# A helical minibinder against a YbgF trimerisation domain-containing protein

A tryptophan stands near the middle of this binding site, its broad ring set in a helical surface of leucines, glutamines and charged side chains. The target is a YbgF trimerisation domain-containing protein from unclassified Candidatus Omnitrophota, and the binder is a 71-residue design with two helices. None of these binders has been made or assayed, so every structure and binding effect is a prediction.

Target sequence: MRLDFAKLEVTFVLALGMFAGPLAAQEPPAEAPAESWLQPYPIPADPELEEQIVEIQQALSAINRELVRRNEAVEKTADAAEKTRLYGELDLLRKEHRSLEGLLNDLVDEAKASERTEIDEALARARWLERQQEQWYQKEEQLRDRQ

Starting binder: SEEEEEKQKELDRLFEQIVKTRKQLKKGIKELKEAAYSGASKEKIEKLEEEGKELLAKLEKIAKKINEVLS

Here is the predicted structure of the unmutated complex.
């Protein structure tokens, strides 16, 4: 999959020059949310936003598969120099994973904000009707008093 | 008198219609709130709102009839 990400390009350039650090602490495998889990957060009103979210989720899945393969290669390699090279590659993949997770969170936050606005508008329509209904209690009482 | 009894029967019927219509409006308001929290489409929200407005208009028509009987 090819991602057209100006933000990702900037992150990739920055990461290339700065990191040959030690192996990060073990991370549990990322779990994709269950489909029922996706229902508690807002469905994006913008189809382009939904498409971007799906593309990033697919990219994260691909990186997770690469991480598994490279970790297996490290376990099978006896050569110290080759292990060091593989650790460098793992570090770059982990940085890319973190960058995409950040972008995903930003897009999910944007989707939540959009749904919250629509919910607020719908509730305002309901409150208006409720106020009209309450006024009708008073009007009904006035009509009965005219009997 | 027979005329006064007929007027009272009509008023009772009209007030029963008000109560029934007001209960329908209360149910519609609850449905609209539930649809809003569940993230229902704009079309569904607008339809539920329009149905509530129609019930309000019905209440106004019933009140007009009551006023005509009382006049």

That tryptophan is Trp136, and the site runs from target residue 118 to 147. Lower numbers belong to the binder unless stated otherwise. Each candidate is built on the working design, the best so far, and compared with it.

## The middle and edges of the site

With methionine in place of Glu49, one would expect the binder to hold the target about as tightly as before. Glutamate forms a salt bridge with Arg125, whereas methionine lies against Arg125, Trp128 and Leu129. Nonpolar contact may offset the lost charge pair. Glu49 stays.

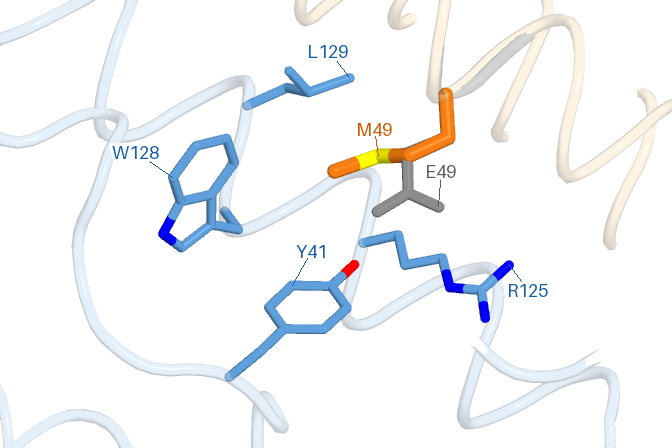
Methionine in place of Glu49 near Arg125, Trp128 and Leu129, with the old side chain gray, the new one orange and target residues blue. Only one of the repeated predictions is pictured each time, with dashes for its possible hydrogen bonds; a bond that most other predictions lack is treated as absent in the text.

If serine goes in place of Val19 and glutamate in place of Asn67, the working design is predicted to be outperformed. Position 19 only grazes Glu140 and Arg144 either way, while position 67 trades a hydrogen bond to Arg146 for a salt bridge with Lys139. The charge pair may help, though neither substitution is tried alone. Both are carried forward.

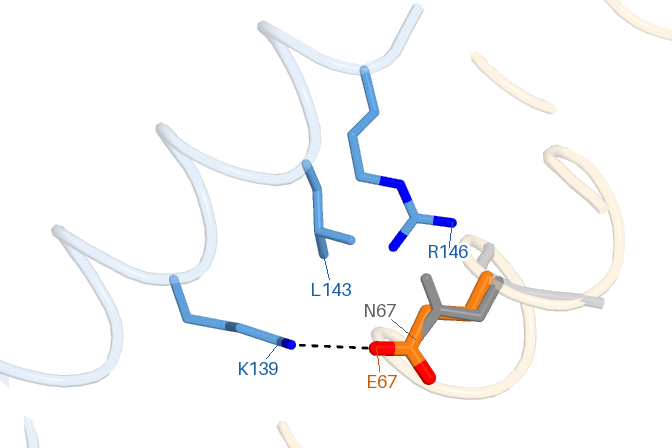
Glutamate in place of Asn67, with Lys139, Leu143 and Arg146.

A candidate with valine in place of Ser19, glutamine in place of Lys26 and aspartate in place of Lys53 shows poorer predicted binding. Asp53 gains a salt bridge with Arg125, but Gln26 scarcely reaches Gln133, which lysine touches, and Ile29 also loses Gln133. A new salt bridge does not guarantee a gain, and the set is dropped.

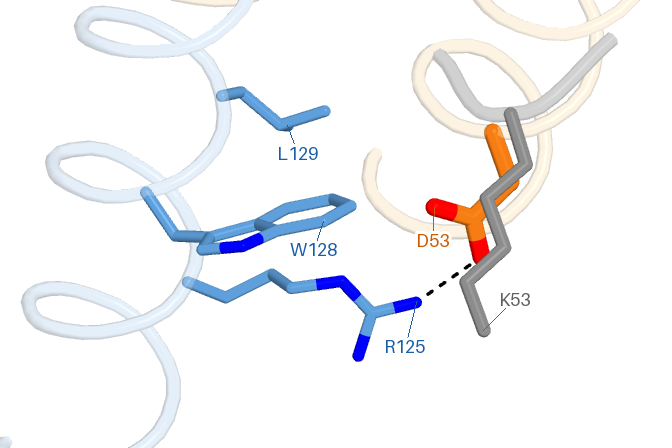
Aspartate in place of Lys53, with Arg125, Trp128 and Leu129.

Lysine in place of Ile18, aspartate in place of Ala63 and tyrosine in place of Ile66 are together predicted to reduce affinity sharply. The original residues meet Glu140, Trp136 and Leu143, respectively, and the candidate cannot be placed reliably on the target. Charge and bulk may disrupt this close-fitting patch. None is kept.

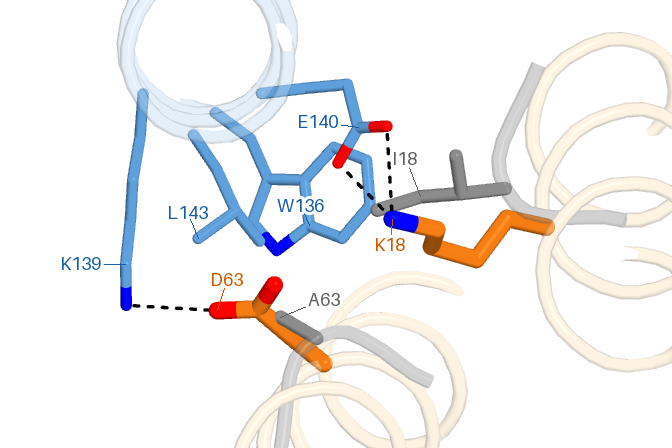
Aspartate in place of Ala63 and lysine in place of Ile18, with Trp136, Lys139, Glu140 and Leu143.

With arginine in place of Gln8, valine in place of Leu56 and aspartate in place of Glu60, one would expect weaker binding. Position 8 loses its hydrogen bond to Gln147, and the shorter valine keeps Gln132 but not Trp128. Asp60 still meets Trp136. Either loss could matter, and the working design stands.

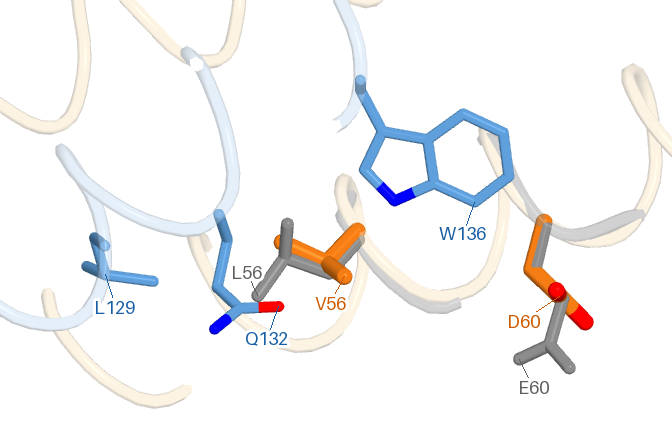
Valine in place of Leu56 and aspartate in place of Glu60, with Leu129, Gln132 and Trp136.

## Around Glu140 and Leu143

If tryptophan goes in place of Arg22, the working design should remain the better binder, by prediction. Both side chains touch Gln133 and Tyr137. Tryptophan adds Trp136 and a hydrogen bond to the Gln133 backbone, but gives up the salt bridge with Glu140. The rigid ring may be a poor replacement for that link, and it is not adopted.

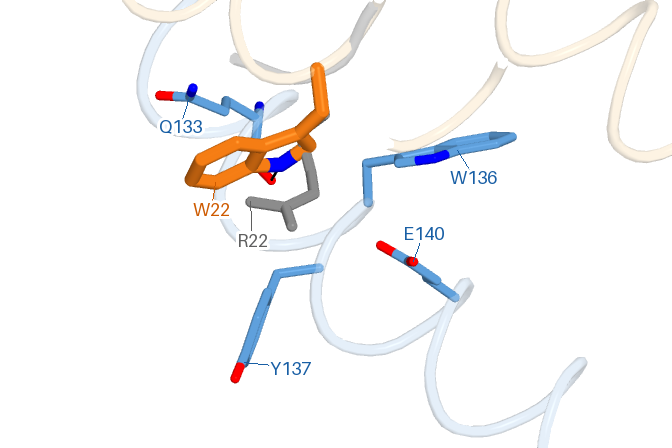
Tryptophan in place of Arg22, with Gln133, Trp136, Tyr137 and Glu140.

Glutamate in place of Phe15 with tyrosine in place of Ser19 gives much poorer modelled binding. Phenylalanine rests against Leu143, Arg144 and Gln147, while glutamate offers only a hydrogen bond to Gln147. Tyr19 finds no lasting partner. Losing the ring's nonpolar surface is a plausible cause, and both are discarded.

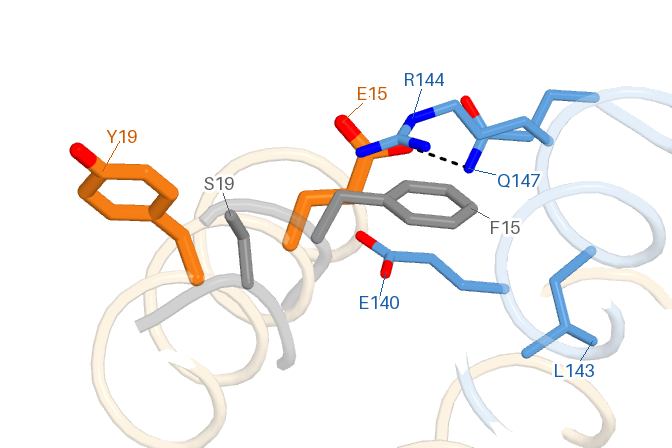
Glutamate in place of Phe15 and tyrosine in place of Ser19, with Glu140, Leu143, Arg144 and Gln147.

Methionine in place of Leu70 is predicted to roughly preserve affinity. It keeps leucine's contact with Arg146 and lets go of Gln147, suggesting some tolerance at this edge. Leu70 stays.

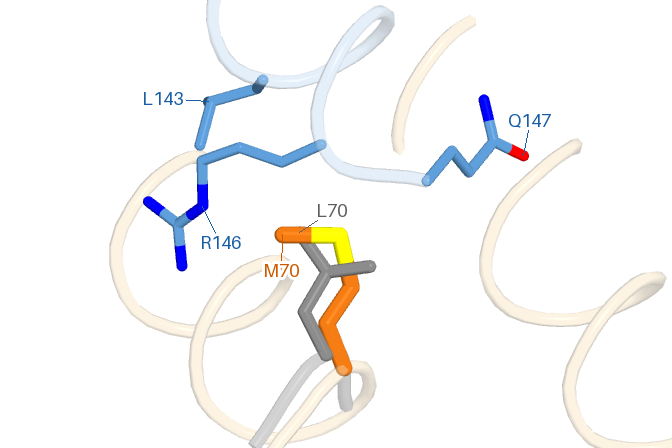
Methionine in place of Leu70, with Leu143, Arg146 and Gln147.

With tyrosine in place of Phe15, one would expect far weaker binding. The ring now meets Glu140 and Arg144 and hydrogen-bonds to the Arg144 backbone, but leaves Leu143 and Gln147. Accommodating a single hydroxyl apparently pulls it out of a favorable position. Phenylalanine is retained.

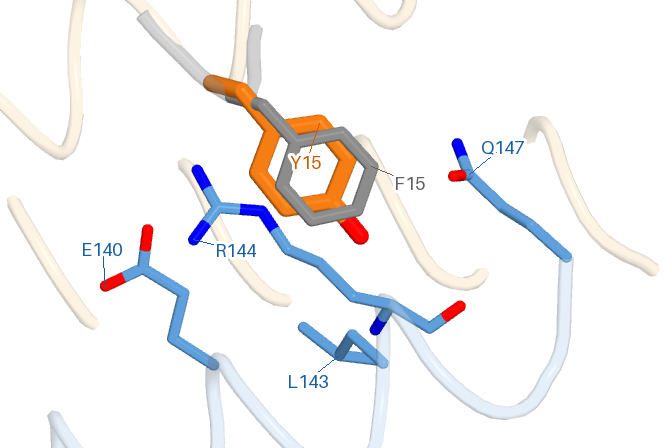
Tyrosine in place of Phe15, with Glu140, Leu143, Arg144 and Gln147.

If methionine goes in place of Ile18, the candidate is expected to outperform the working design. Isoleucine touches only Glu140, whereas methionine also reaches Trp136 and Leu143. Its longer, flexible chain probably fills the space between these hydrophobic residues. Met18 joins the working design.

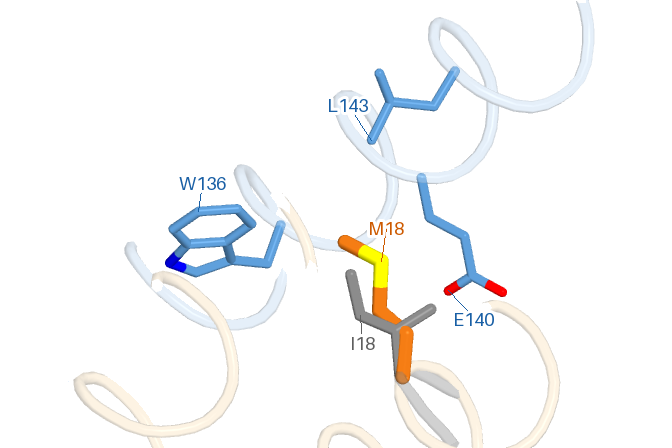
Methionine in place of Ile18, with Trp136, Glu140 and Leu143.

The candidate with arginine in place of Met18 shows much poorer predicted binding. No dependable complex emerges to replace methionine's fit against Trp136, Glu140 and Leu143. As the earlier lysine also suggests, a positive charge seems unwelcome here despite the nearby glutamate. Met18 stays.

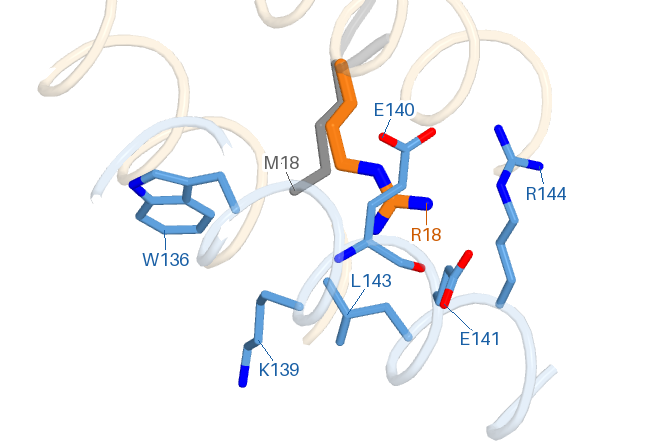
Arginine in place of Met18, overlaid on the earlier design's pose near Trp136, Glu140 and Leu143.

Arginine in place of Phe15, tyrosine in place of Arg22 and methionine in place of Leu59 are predicted to cut affinity steeply. Arg15 pairs with Glu140 but loses Leu143 and sits near the like charge of Arg144. Tyr22 lacks the old salt bridge, Met59 moves from Trp136 to Gln133, and Met18 loses Trp136 and Leu143. The hydrophobic patch seems to loosen, and nothing is kept.

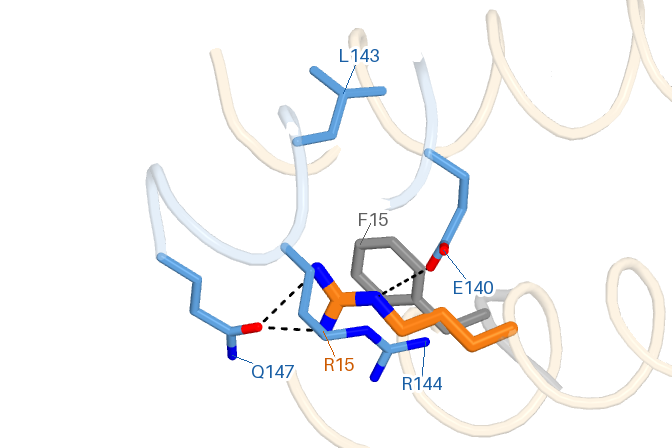
Arginine in place of Phe15, with Glu140, Leu143, Arg144 and Gln147.

With glutamine in place of Phe15, aspartate in place of Glu49 and arginine in place of Glu67, one would expect much weaker binding. These substitutions remove the ring beside Leu143, shorten the partner of Arg125 and reverse the charge facing Lys139. The modelled placement is too uncertain to separate their effects, and all are dropped.

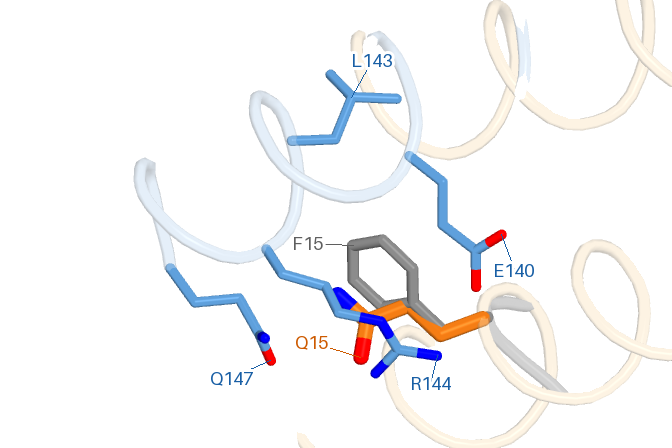
Glutamine in place of Phe15, overlaid on the earlier design's pose near Glu140, Leu143, Arg144 and Gln147.

## From Leu123 along the target helix

If glutamine goes in place of Leu25 and serine in place of Ala36, the working design is predicted to remain the better binder. The positions still touch Gln133 and Leu123, respectively, but Met18 loses Leu143 and Ile45 loses Ala122. The more polar side chains may seat the helices less well. Neither is adopted.

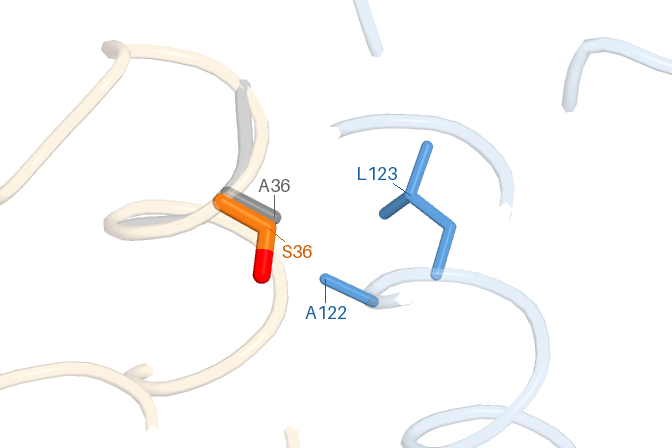
Serine in place of Ala36, with Ala122 and Leu123.

Phenylalanine in place of Leu11 with lysine in place of Ala36 gives much poorer computed binding. Leu11 only brushes Gln147, while Ala36 sits against Leu123, where a long, charged chain may not fit. With no trustworthy complex to inspect, the cause stays uncertain. The pair is discarded.

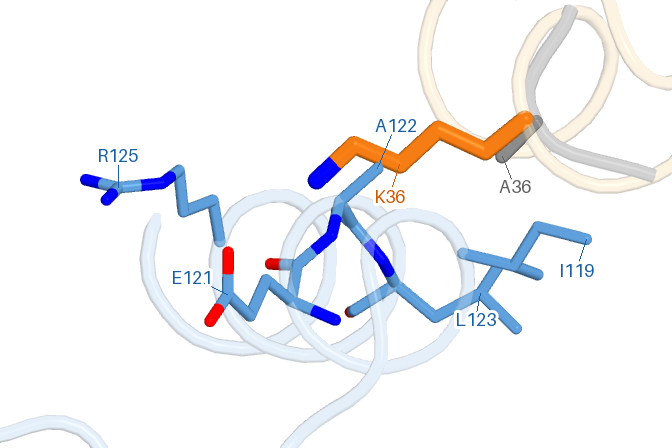
Lysine in place of Ala36, overlaid on the earlier design's pose near Ile119, Ala122 and Leu123.

Tryptophan in place of Phe15, isoleucine in place of Arg22 and leucine in place of Ala63 are predicted to reduce affinity greatly. Trp15 keeps the old contacts and adds Glu140, Ile22 touches Glu140 without a salt bridge, and Leu63 adds Lys139 to Trp136. However, Gln8 loses Gln147, Ile66 loses Leu143 and Glu67 loses Lys139. Extra bulk may displace these neighbors, and the working design stands.

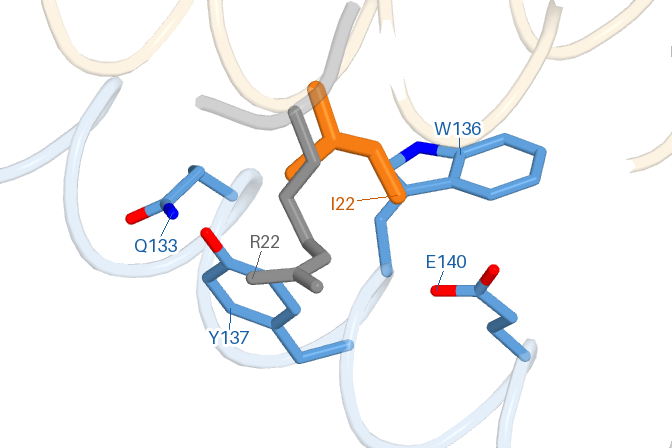
Isoleucine in place of Arg22, with Gln133, Trp136, Tyr137 and Glu140.

With leucine in place of Arg22, phenylalanine in place of Leu32 and glutamate in place of Tyr37, one would expect tighter binding. Leu22 gives up the salt bridge but still lies against Trp136, Tyr137 and Glu140, and its backbone hydrogen-bonds to Gln133. Phe32 extends beyond Ala126 to Arg125 and Leu129, Glu37 keeps Leu123, and Ser19 now hydrogen-bonds to Glu140 and Arg144. Broader nonpolar contact may contribute, but no one substitution can be credited. All three are carried forward.

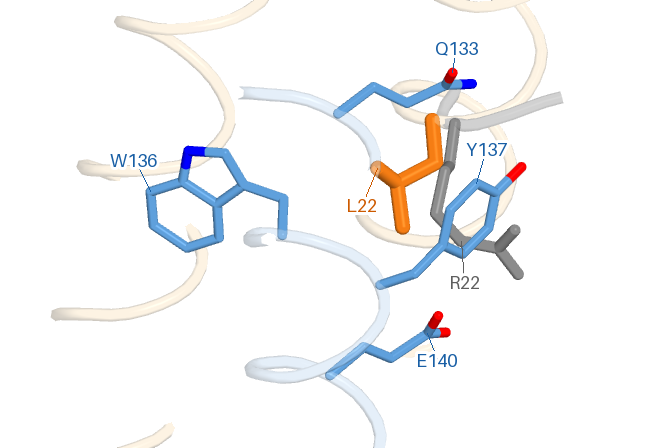
Leucine in place of Arg22, with Gln133, Trp136, Tyr137 and Glu140.

If proline goes in place of Leu56, the working design is expected to be by far the better binder. Leucine meets Trp128, Leu129 and Gln132, while proline touches only the target's Trp37, outside the site. Ser19 also loses its hydrogen bonds. Proline lacks a backbone amide hydrogen and probably distorts the second helix. Leu56 stays.

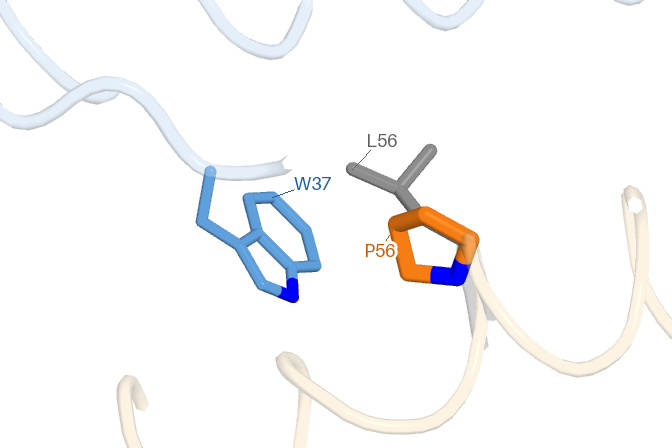
Proline in place of Leu56, with the target's Trp37.

## The interface as a whole

The best design carries Met18, Ser19, Leu22, Phe32, Glu37 and Glu67. It is predicted to bind far better than the starting binder, with a confidently modelled interface.

Final binder: SEEEEEKQKELDRLFEQMSKTLKQLKKGIKEFKEAAESGASKEKIEKLEEEGKELLAKLEKIAKKIEEVLS

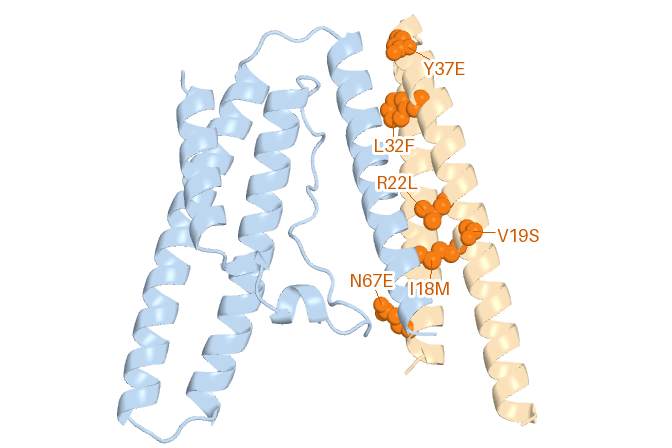
The final complex, with the target pale blue, the binder pale orange and the side chains that differ from the start as orange spheres.

The predictions favor well-fitted nonpolar side chains along the target helix. The clearest preferences are phenylalanine at binder position 15, against Leu143 and Arg144, and methionine at 18, between Trp136 and Leu143. Leucine at 56 covers Trp128 and Leu129. Leucine at 22 and phenylalanine at 32 are favored as part of a group, and the evidence for keeping alanine at 36 and 63 also comes from combined substitutions.

Polar residues complete the modelled interface: Ser19 reaches Glu140 and Arg144, and Glu67 pairs with Lys139. Positions 49 and 70 tolerate methionine. The predictions argue against even a tyrosine at 15, positive charge at 18, tryptophan at 22 and proline at 56, and against adding salt bridges at the expense of a close nonpolar fit.